Biochemist: The site includes a glutamate at the very end of the target chain shown, just after two tyrosines. The target is a DUF7660 family protein from an unclassified Paenibacillus, possibly just one domain of it.

Its sequence is: MGKPNDLIDHIKTKEDFIQFVSLLRDNLAHKPEEWENRALADYFDAIESWMQDMDGFYQNQNKETPADASWQLFASILMAAKYYE

The starting minibinder, 93 residues long, is: SRLLEEARELLREIREALEKGGNPAALVDRLHPFIGAYELAKEKNPEVFREKEALQRELKEEMKDASWEERRVIRLKRMEKFVRYLIEELERQ

The two are predicted to dock like this:
């Protein structure tokens, strides 16, 4: 099971992000039961919903929501969309 | 069991959020430990979960035309049902 904060905290570069996407792809192929949002439309709906709600996630961790786009933020959104249903 | 006790506590927290208009994203990390157990239960007992999953799909369809505030409520309802259905299966075992 992937944990968004543990893996994502180490993503800093484009190369880190590329590796993350590869791992996420492999995770879907080998452990689809971990995915709530398996259809492409569901995945995009989850991205949109997470972007609307994500302040609650960061507030619960006593953090501020990132103000700017980053490779780390992109990865966090993709991970959340796996299971935010 | 420890898993069952934790699920019951999470259920109470979800219901509190439903009453207070909470943000479902705040509860997501609490759900992670249960996803595998729920999916395994569903795969092992598809007859038991058929109607339950139909209700979950109906709620998901309702979200498509709902406001963002309504979607938060529906998402909390789906989380409540997810945890409640898991508790029911764990109690059966």

How does the binder sit against it?

Structural biologist: Mainly through its second and fourth helices, with the fourth reaching that glutamate, target E85. All the structures and outcomes here are computed, and none is measured. Each substitution is made in the binder and compared with the baseline, the best design so far.

Biochemist: Does V28I reduce predicted binding?

Structural biologist: No, it increases it. In helix 2, the valine rests against target Y83 and Y84. Isoleucine keeps both and reaches W50 and F57, so its extra carbon probably fills this aromatic patch better. V28I joins the baseline.

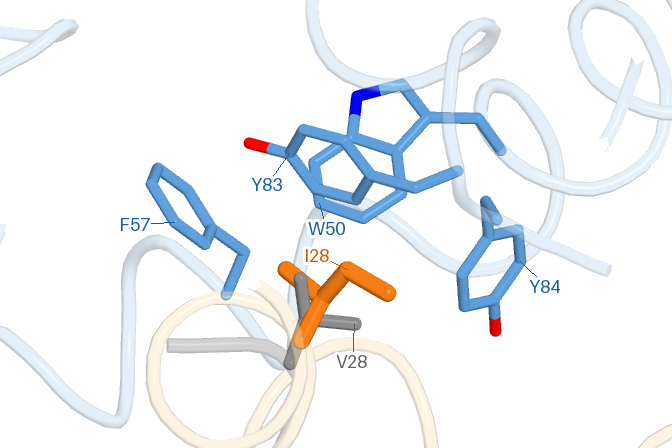
V28I with target W50, F57, Y83 and Y84; in the close-ups, the old side chain is gray, the new one orange and the target's residues blue. Throughout, dashed lines are the polar contacts of just the one model drawn; some don't hold up in repeat predictions, and the text doesn't count them.

Biochemist: Would you call R72E better, worse or a tie?

Structural biologist: Far worse, by prediction. This helix 4 arginine forms a salt bridge with target D53 and a hydrogen bond to the backbone of Q52. Glutamate loses both and puts a negative charge beside D53, which likely repels it.

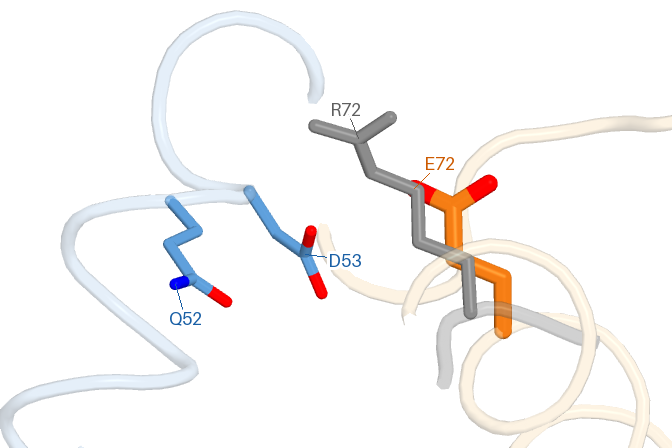
R72E with target Q52 and D53.

Biochemist: Is N23Y an improvement or a regression?

Structural biologist: A large predicted regression. The asparagine, in the loop before helix 2, hydrogen-bonds to the backbone of target D53 and lies against G56. With tyrosine, no reliable binding arrangement emerges. The ring may be a poor substitute for a small amide so near the target's backbone.

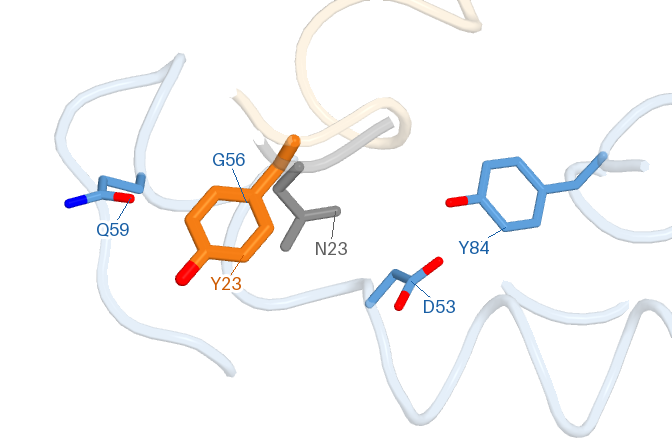
N23Y with target D53, G56, Q59 and Y84.

Biochemist: Which way, if any, does L31R move binding?

Structural biologist: Upward, in the prediction. The helix 2 leucine has no consistent partner on the target. Arginine forms salt bridges with target E36 and E85 and hydrogen-bonds to the backbone of Y83. A long, positive side chain seems well matched to this acidic spot. The baseline now carries V28I and L31R.

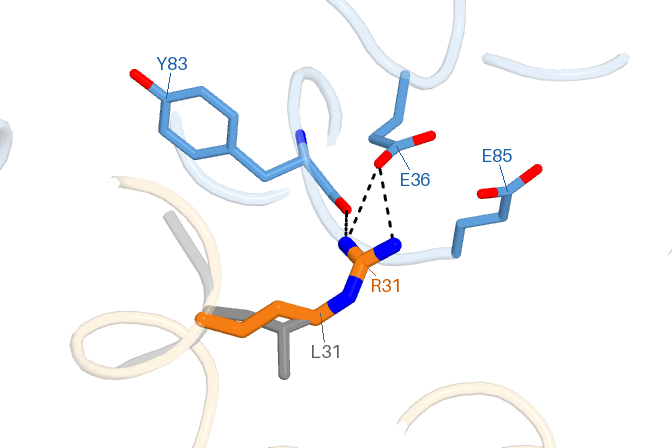
L31R with target E36, Y83 and E85.

Biochemist: Does R78H weaken predicted binding?

Structural biologist: Yes, it does. From helix 4, the arginine holds target E85 through packing, a salt bridge and a backbone hydrogen bond. Histidine, shorter and mostly uncharged, only grazes it. New contacts elsewhere apparently fail to compensate.

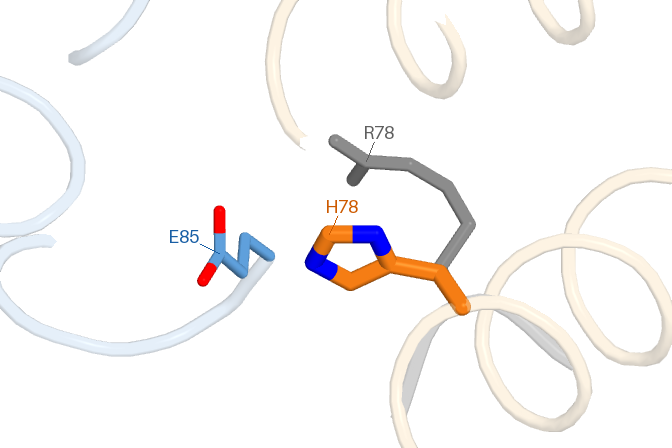
R78H with target E85.

Biochemist: Better, worse or a tie for I35Q?

Structural biologist: Much worse, as modelled. This helix 2 isoleucine nestles against target E34, E36 and Y83, while glutamine just brushes E34. Binder A25 and R31 also lose hydrogen bonds to the target. Even beside glutamates, whose side chains have nonpolar stems, hydrophobic packing seems useful.

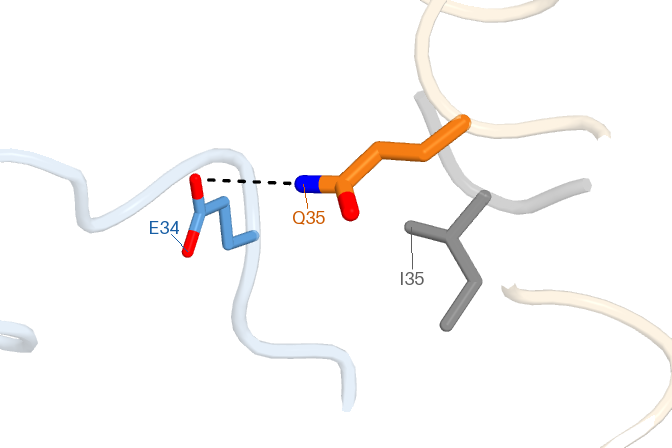
I35Q with target E34, the old binder laid onto the new pose.

Biochemist: Does E39Y improve on the baseline or fall behind?

Structural biologist: Neither; it is predicted to perform on par. Further along helix 2, a salt bridge to target R38 gives way to packing against E33. The exchange may be roughly even, and the baseline keeps its glutamate.

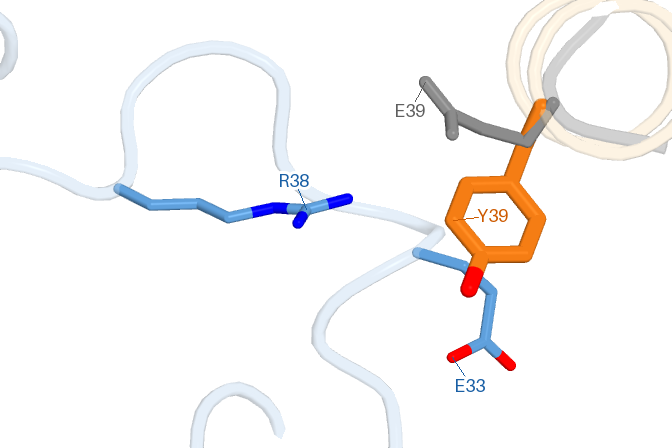
E39Y with target E33 and R38.

Biochemist: Where does A25F take binding?

Structural biologist: Sharply downward, in the prediction. Near the start of helix 2, the alanine tucks against target W50, D53 and Y84, and its backbone hydrogen-bonds to Y84. The phenylalanine variant has no dependable pose, probably because a space that suits a methyl group cannot take a ring.

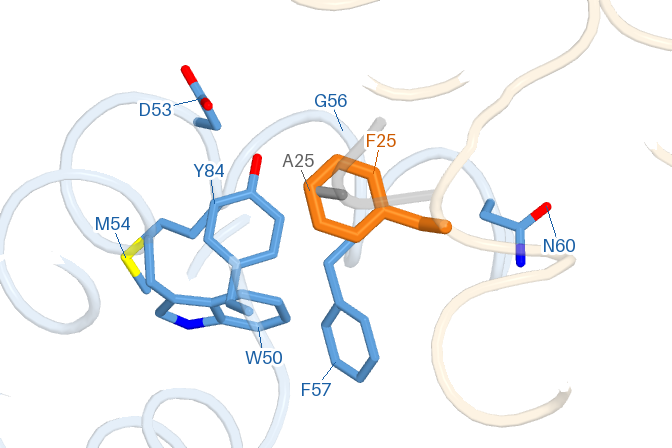
A25F with target W50, D53, M54, G56, F57, N60 and Y84.

Biochemist: Does A26L lower predicted binding?

Structural biologist: Yes, it lowers it. This next alanine in helix 2 touches target N60. Leucine touches G56 as well, but binder N23 loses its own contact with G56. An added contact need not be a gain.

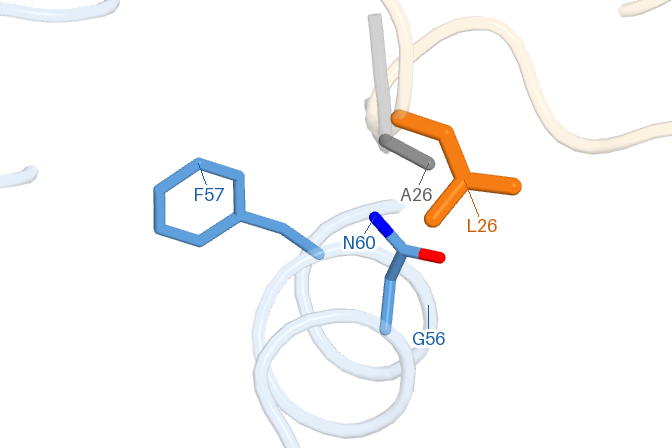
A26L with target G56, F57 and N60.

Biochemist: How would you label A25G: better, worse or a tie?

Structural biologist: Worse, by prediction. Glycine keeps the backbone hydrogen bond to target Y84 but gives up the packing against W50, D53 and Y84. It also tends to destabilize helices. Taken with the phenylalanine variant, this suggests that a methyl group is about the size the space needs.

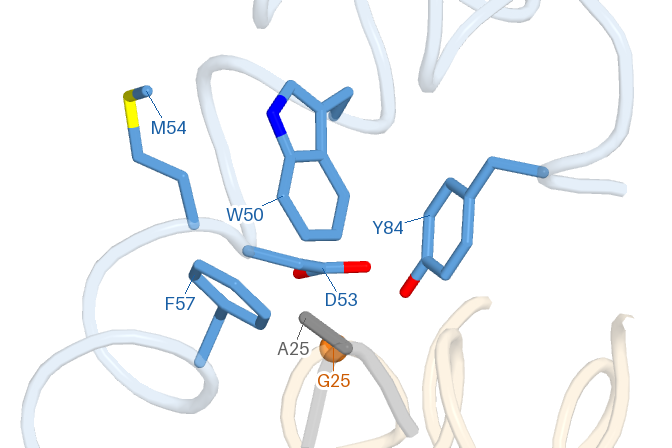
A25G with target W50, D53, M54, F57 and Y84.

Biochemist: Is A26K a step forward or back?

Structural biologist: A predicted step back. Like leucine, lysine adds target G56 to alanine's contact with N60, and it finds no salt bridge. The contacts don't explain the loss, though size is a plausible common factor.

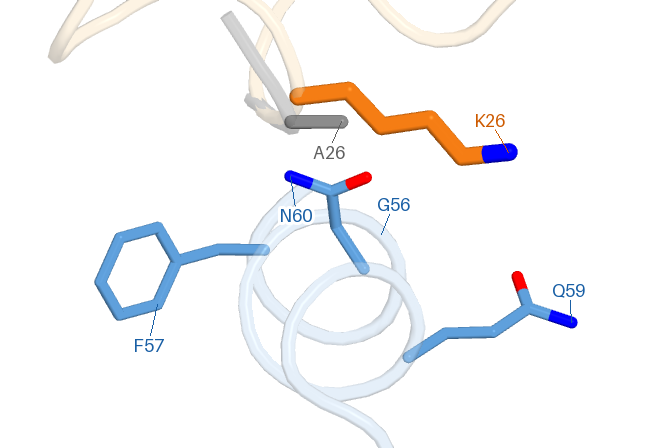
A26K with target G56, F57, Q59 and N60.

Biochemist: In what direction, if any, does K60R shift binding?

Structural biologist: None; predicted binding stays put. The helix 3 lysine forms salt bridges with target D42 and E85. Arginine keeps both, adding packing on D42 and a hydrogen bond to N37 with no clear benefit. The baseline retains lysine.

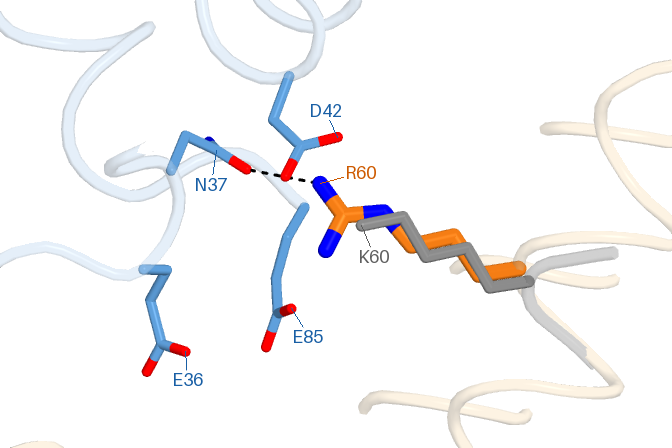
K60R with target E36, N37, D42 and E85.

Biochemist: Does K60L reduce predicted binding?

Structural biologist: Yes, it reduces it. Leucine loses both salt bridges and makes no lasting contact with the target. Since arginine is tolerated, what probably matters is a positive charge within reach of those acids.

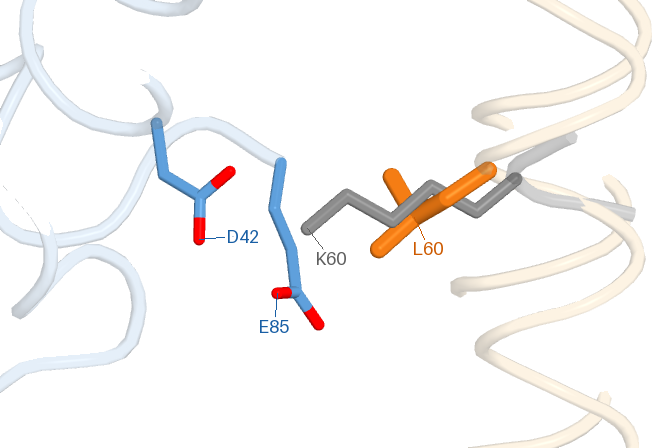
K60L with target D42 and E85.

Biochemist: Is N23D better, worse or level?

Structural biologist: Worse, as computed. Aspartate is similar in size and still lies against target G56, but the hydrogen bond to the D53 backbone goes, as does the one from binder A25 to target Y84. Asparagine can donate a hydrogen bond and charged aspartate cannot, which may be the difference.

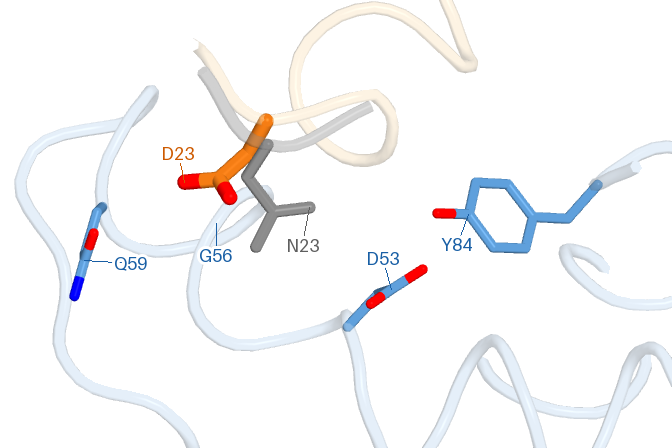
N23D with target D53, G56, Q59 and Y84.

Biochemist: Is A26R an improvement or a regression?

Structural biologist: A large regression, in the prediction. The residue still touches target N60 and even gains a hydrogen bond to it through its own backbone, while binder E39 ends up near the like-charged target E36. That doesn't readily explain so large a drop, but every bulkier replacement tried for A26 loses.

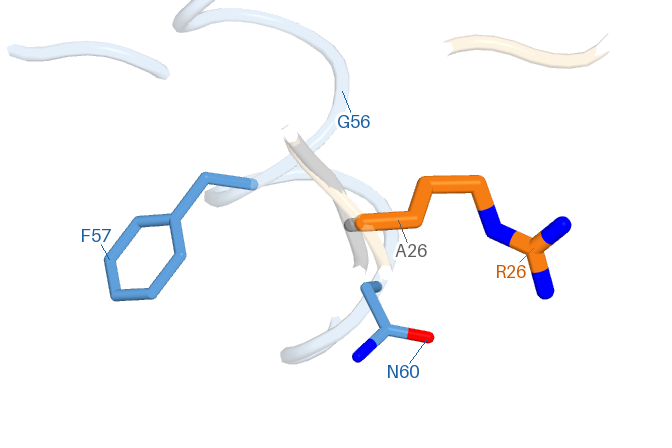
A26R with target G56, F57 and N60.

Biochemist: Which way does R72Q move binding?

Structural biologist: Steeply downward, as modelled. Glutamine loses the salt bridge to target D53 and the hydrogen bond to Q52, and only skims D53 and Y84. Binder R31 also loses its bridge to target E36. Since a neutral residue suffers badly too, repulsion is probably not the whole story for R72E; arginine's own interactions appear essential.

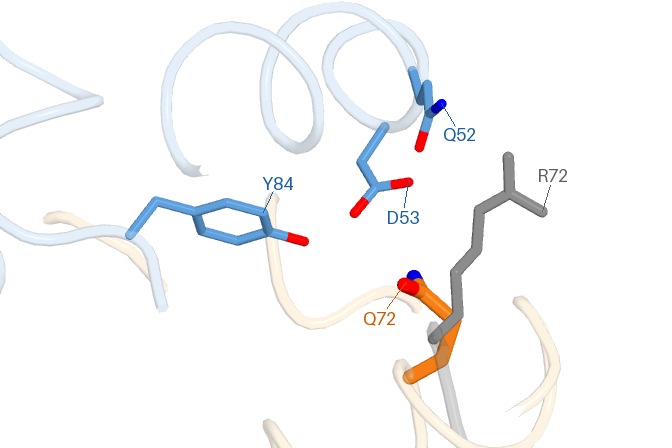
R72Q with target Q52, D53 and Y84.

Biochemist: Does M63F cut predicted binding?

Structural biologist: Yes, severely. The helix 3 methionine is only marginally in contact with target E85, and phenylalanine has no steady partner. The losses lie elsewhere: binder R78 gives up its salt bridge to E85, and binder I35 its packing on target E36 and Y83. The rigid ring may disturb how its neighbours are positioned.

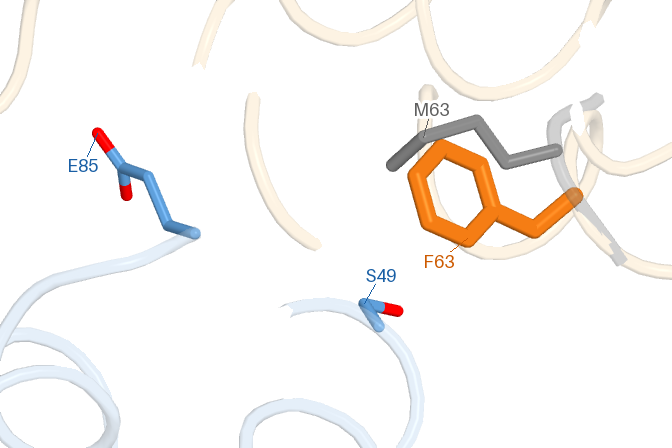
M63F with target S49 and E85.

Biochemist: And M79R: better, worse or a tie?

Structural biologist: Worse, by prediction. In helix 4, methionine lightly touches target Y84, whereas arginine hydrogen-bonds to the backbone of E85. However, binder A25 and R31 lose their hydrogen bonds to target Y84 and Y83, and binder I35 slips off target E36. The new bond seems to come at the expense of established ones.

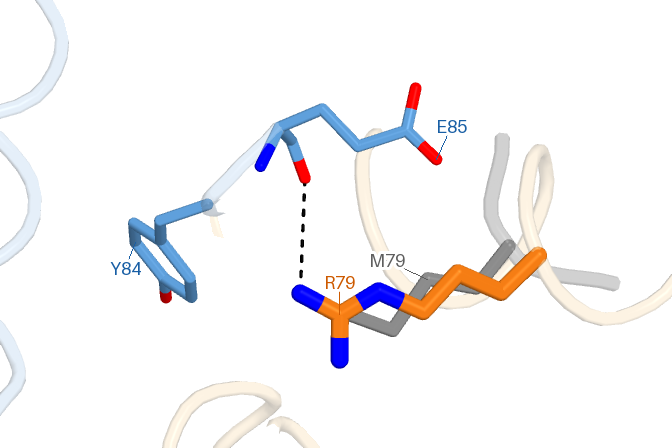
M79R with target Y84 and E85.

Biochemist: Is N23L a gain or a loss against the baseline?

Structural biologist: A large predicted loss, with no trustworthy pose. Leucine is close to asparagine in size, but its side chain cannot hydrogen-bond to the backbone of target D53. With tyrosine and aspartate also losing, the small amide itself seems to matter.

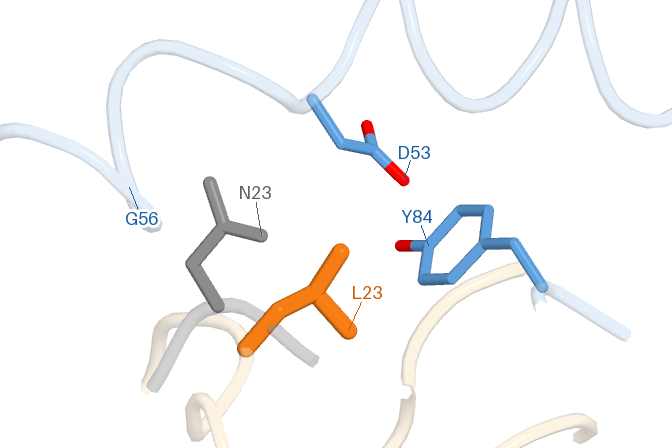
N23L with target D53, G56 and Y84, the variant laid onto the earlier design's pose.

Biochemist: Which design comes out best overall?

Structural biologist: The one carrying V28I and L31R. It is predicted to bind far better than the start, and its interface is modelled with confidence.

Its sequence is: SRLLEEARELLREIREALEKGGNPAALIDRRHPFIGAYELAKEKNPEVFREKEALQRELKEEMKDASWEERRVIRLKRMEKFVRYLIEELERQ

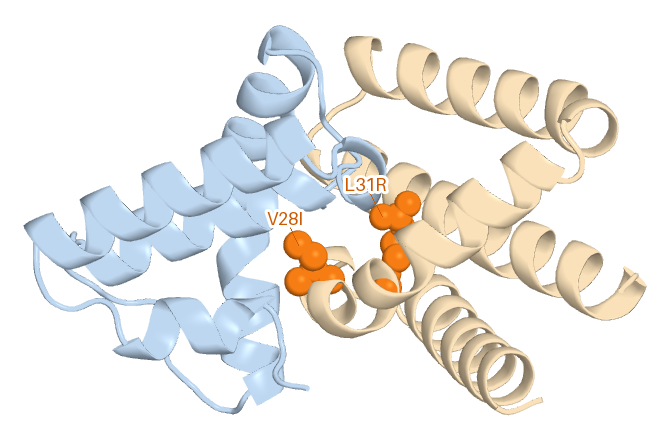
The whole final complex, with the target pale blue, the binder pale orange and the side chains that differ from the start as orange spheres.

Biochemist: So what does this target want from a binder?

Structural biologist: The predictions favor closely fitted hydrophobic packing flanked by positive charge. Binder I28 fills the patch formed by target W50, F57, A80, Y83 and Y84, and binder I35 covers target E34, E36 and Y83. Nearby, they favor alanine at binder positions 25 and 26, and asparagine at 23 to bond with the target's backbone.

For the target's acids, they favor arginine at binder position 31 for E36 and E85, at 72 for D53 and at 78 for E85, with lysine or arginine at 60 for D42 and E85. Binder W68 and R75 also line the interface, though no variant tests them, and position 39 accepts glutamate or tyrosine.

They disfavor bulk at 25 or 26, glycine at 25, glutamine at 35, and removing the positive charge at 60, 72 or 78. They also favor keeping the methionines at 63 and 79, where the replacements tried cost contacts elsewhere in the interface.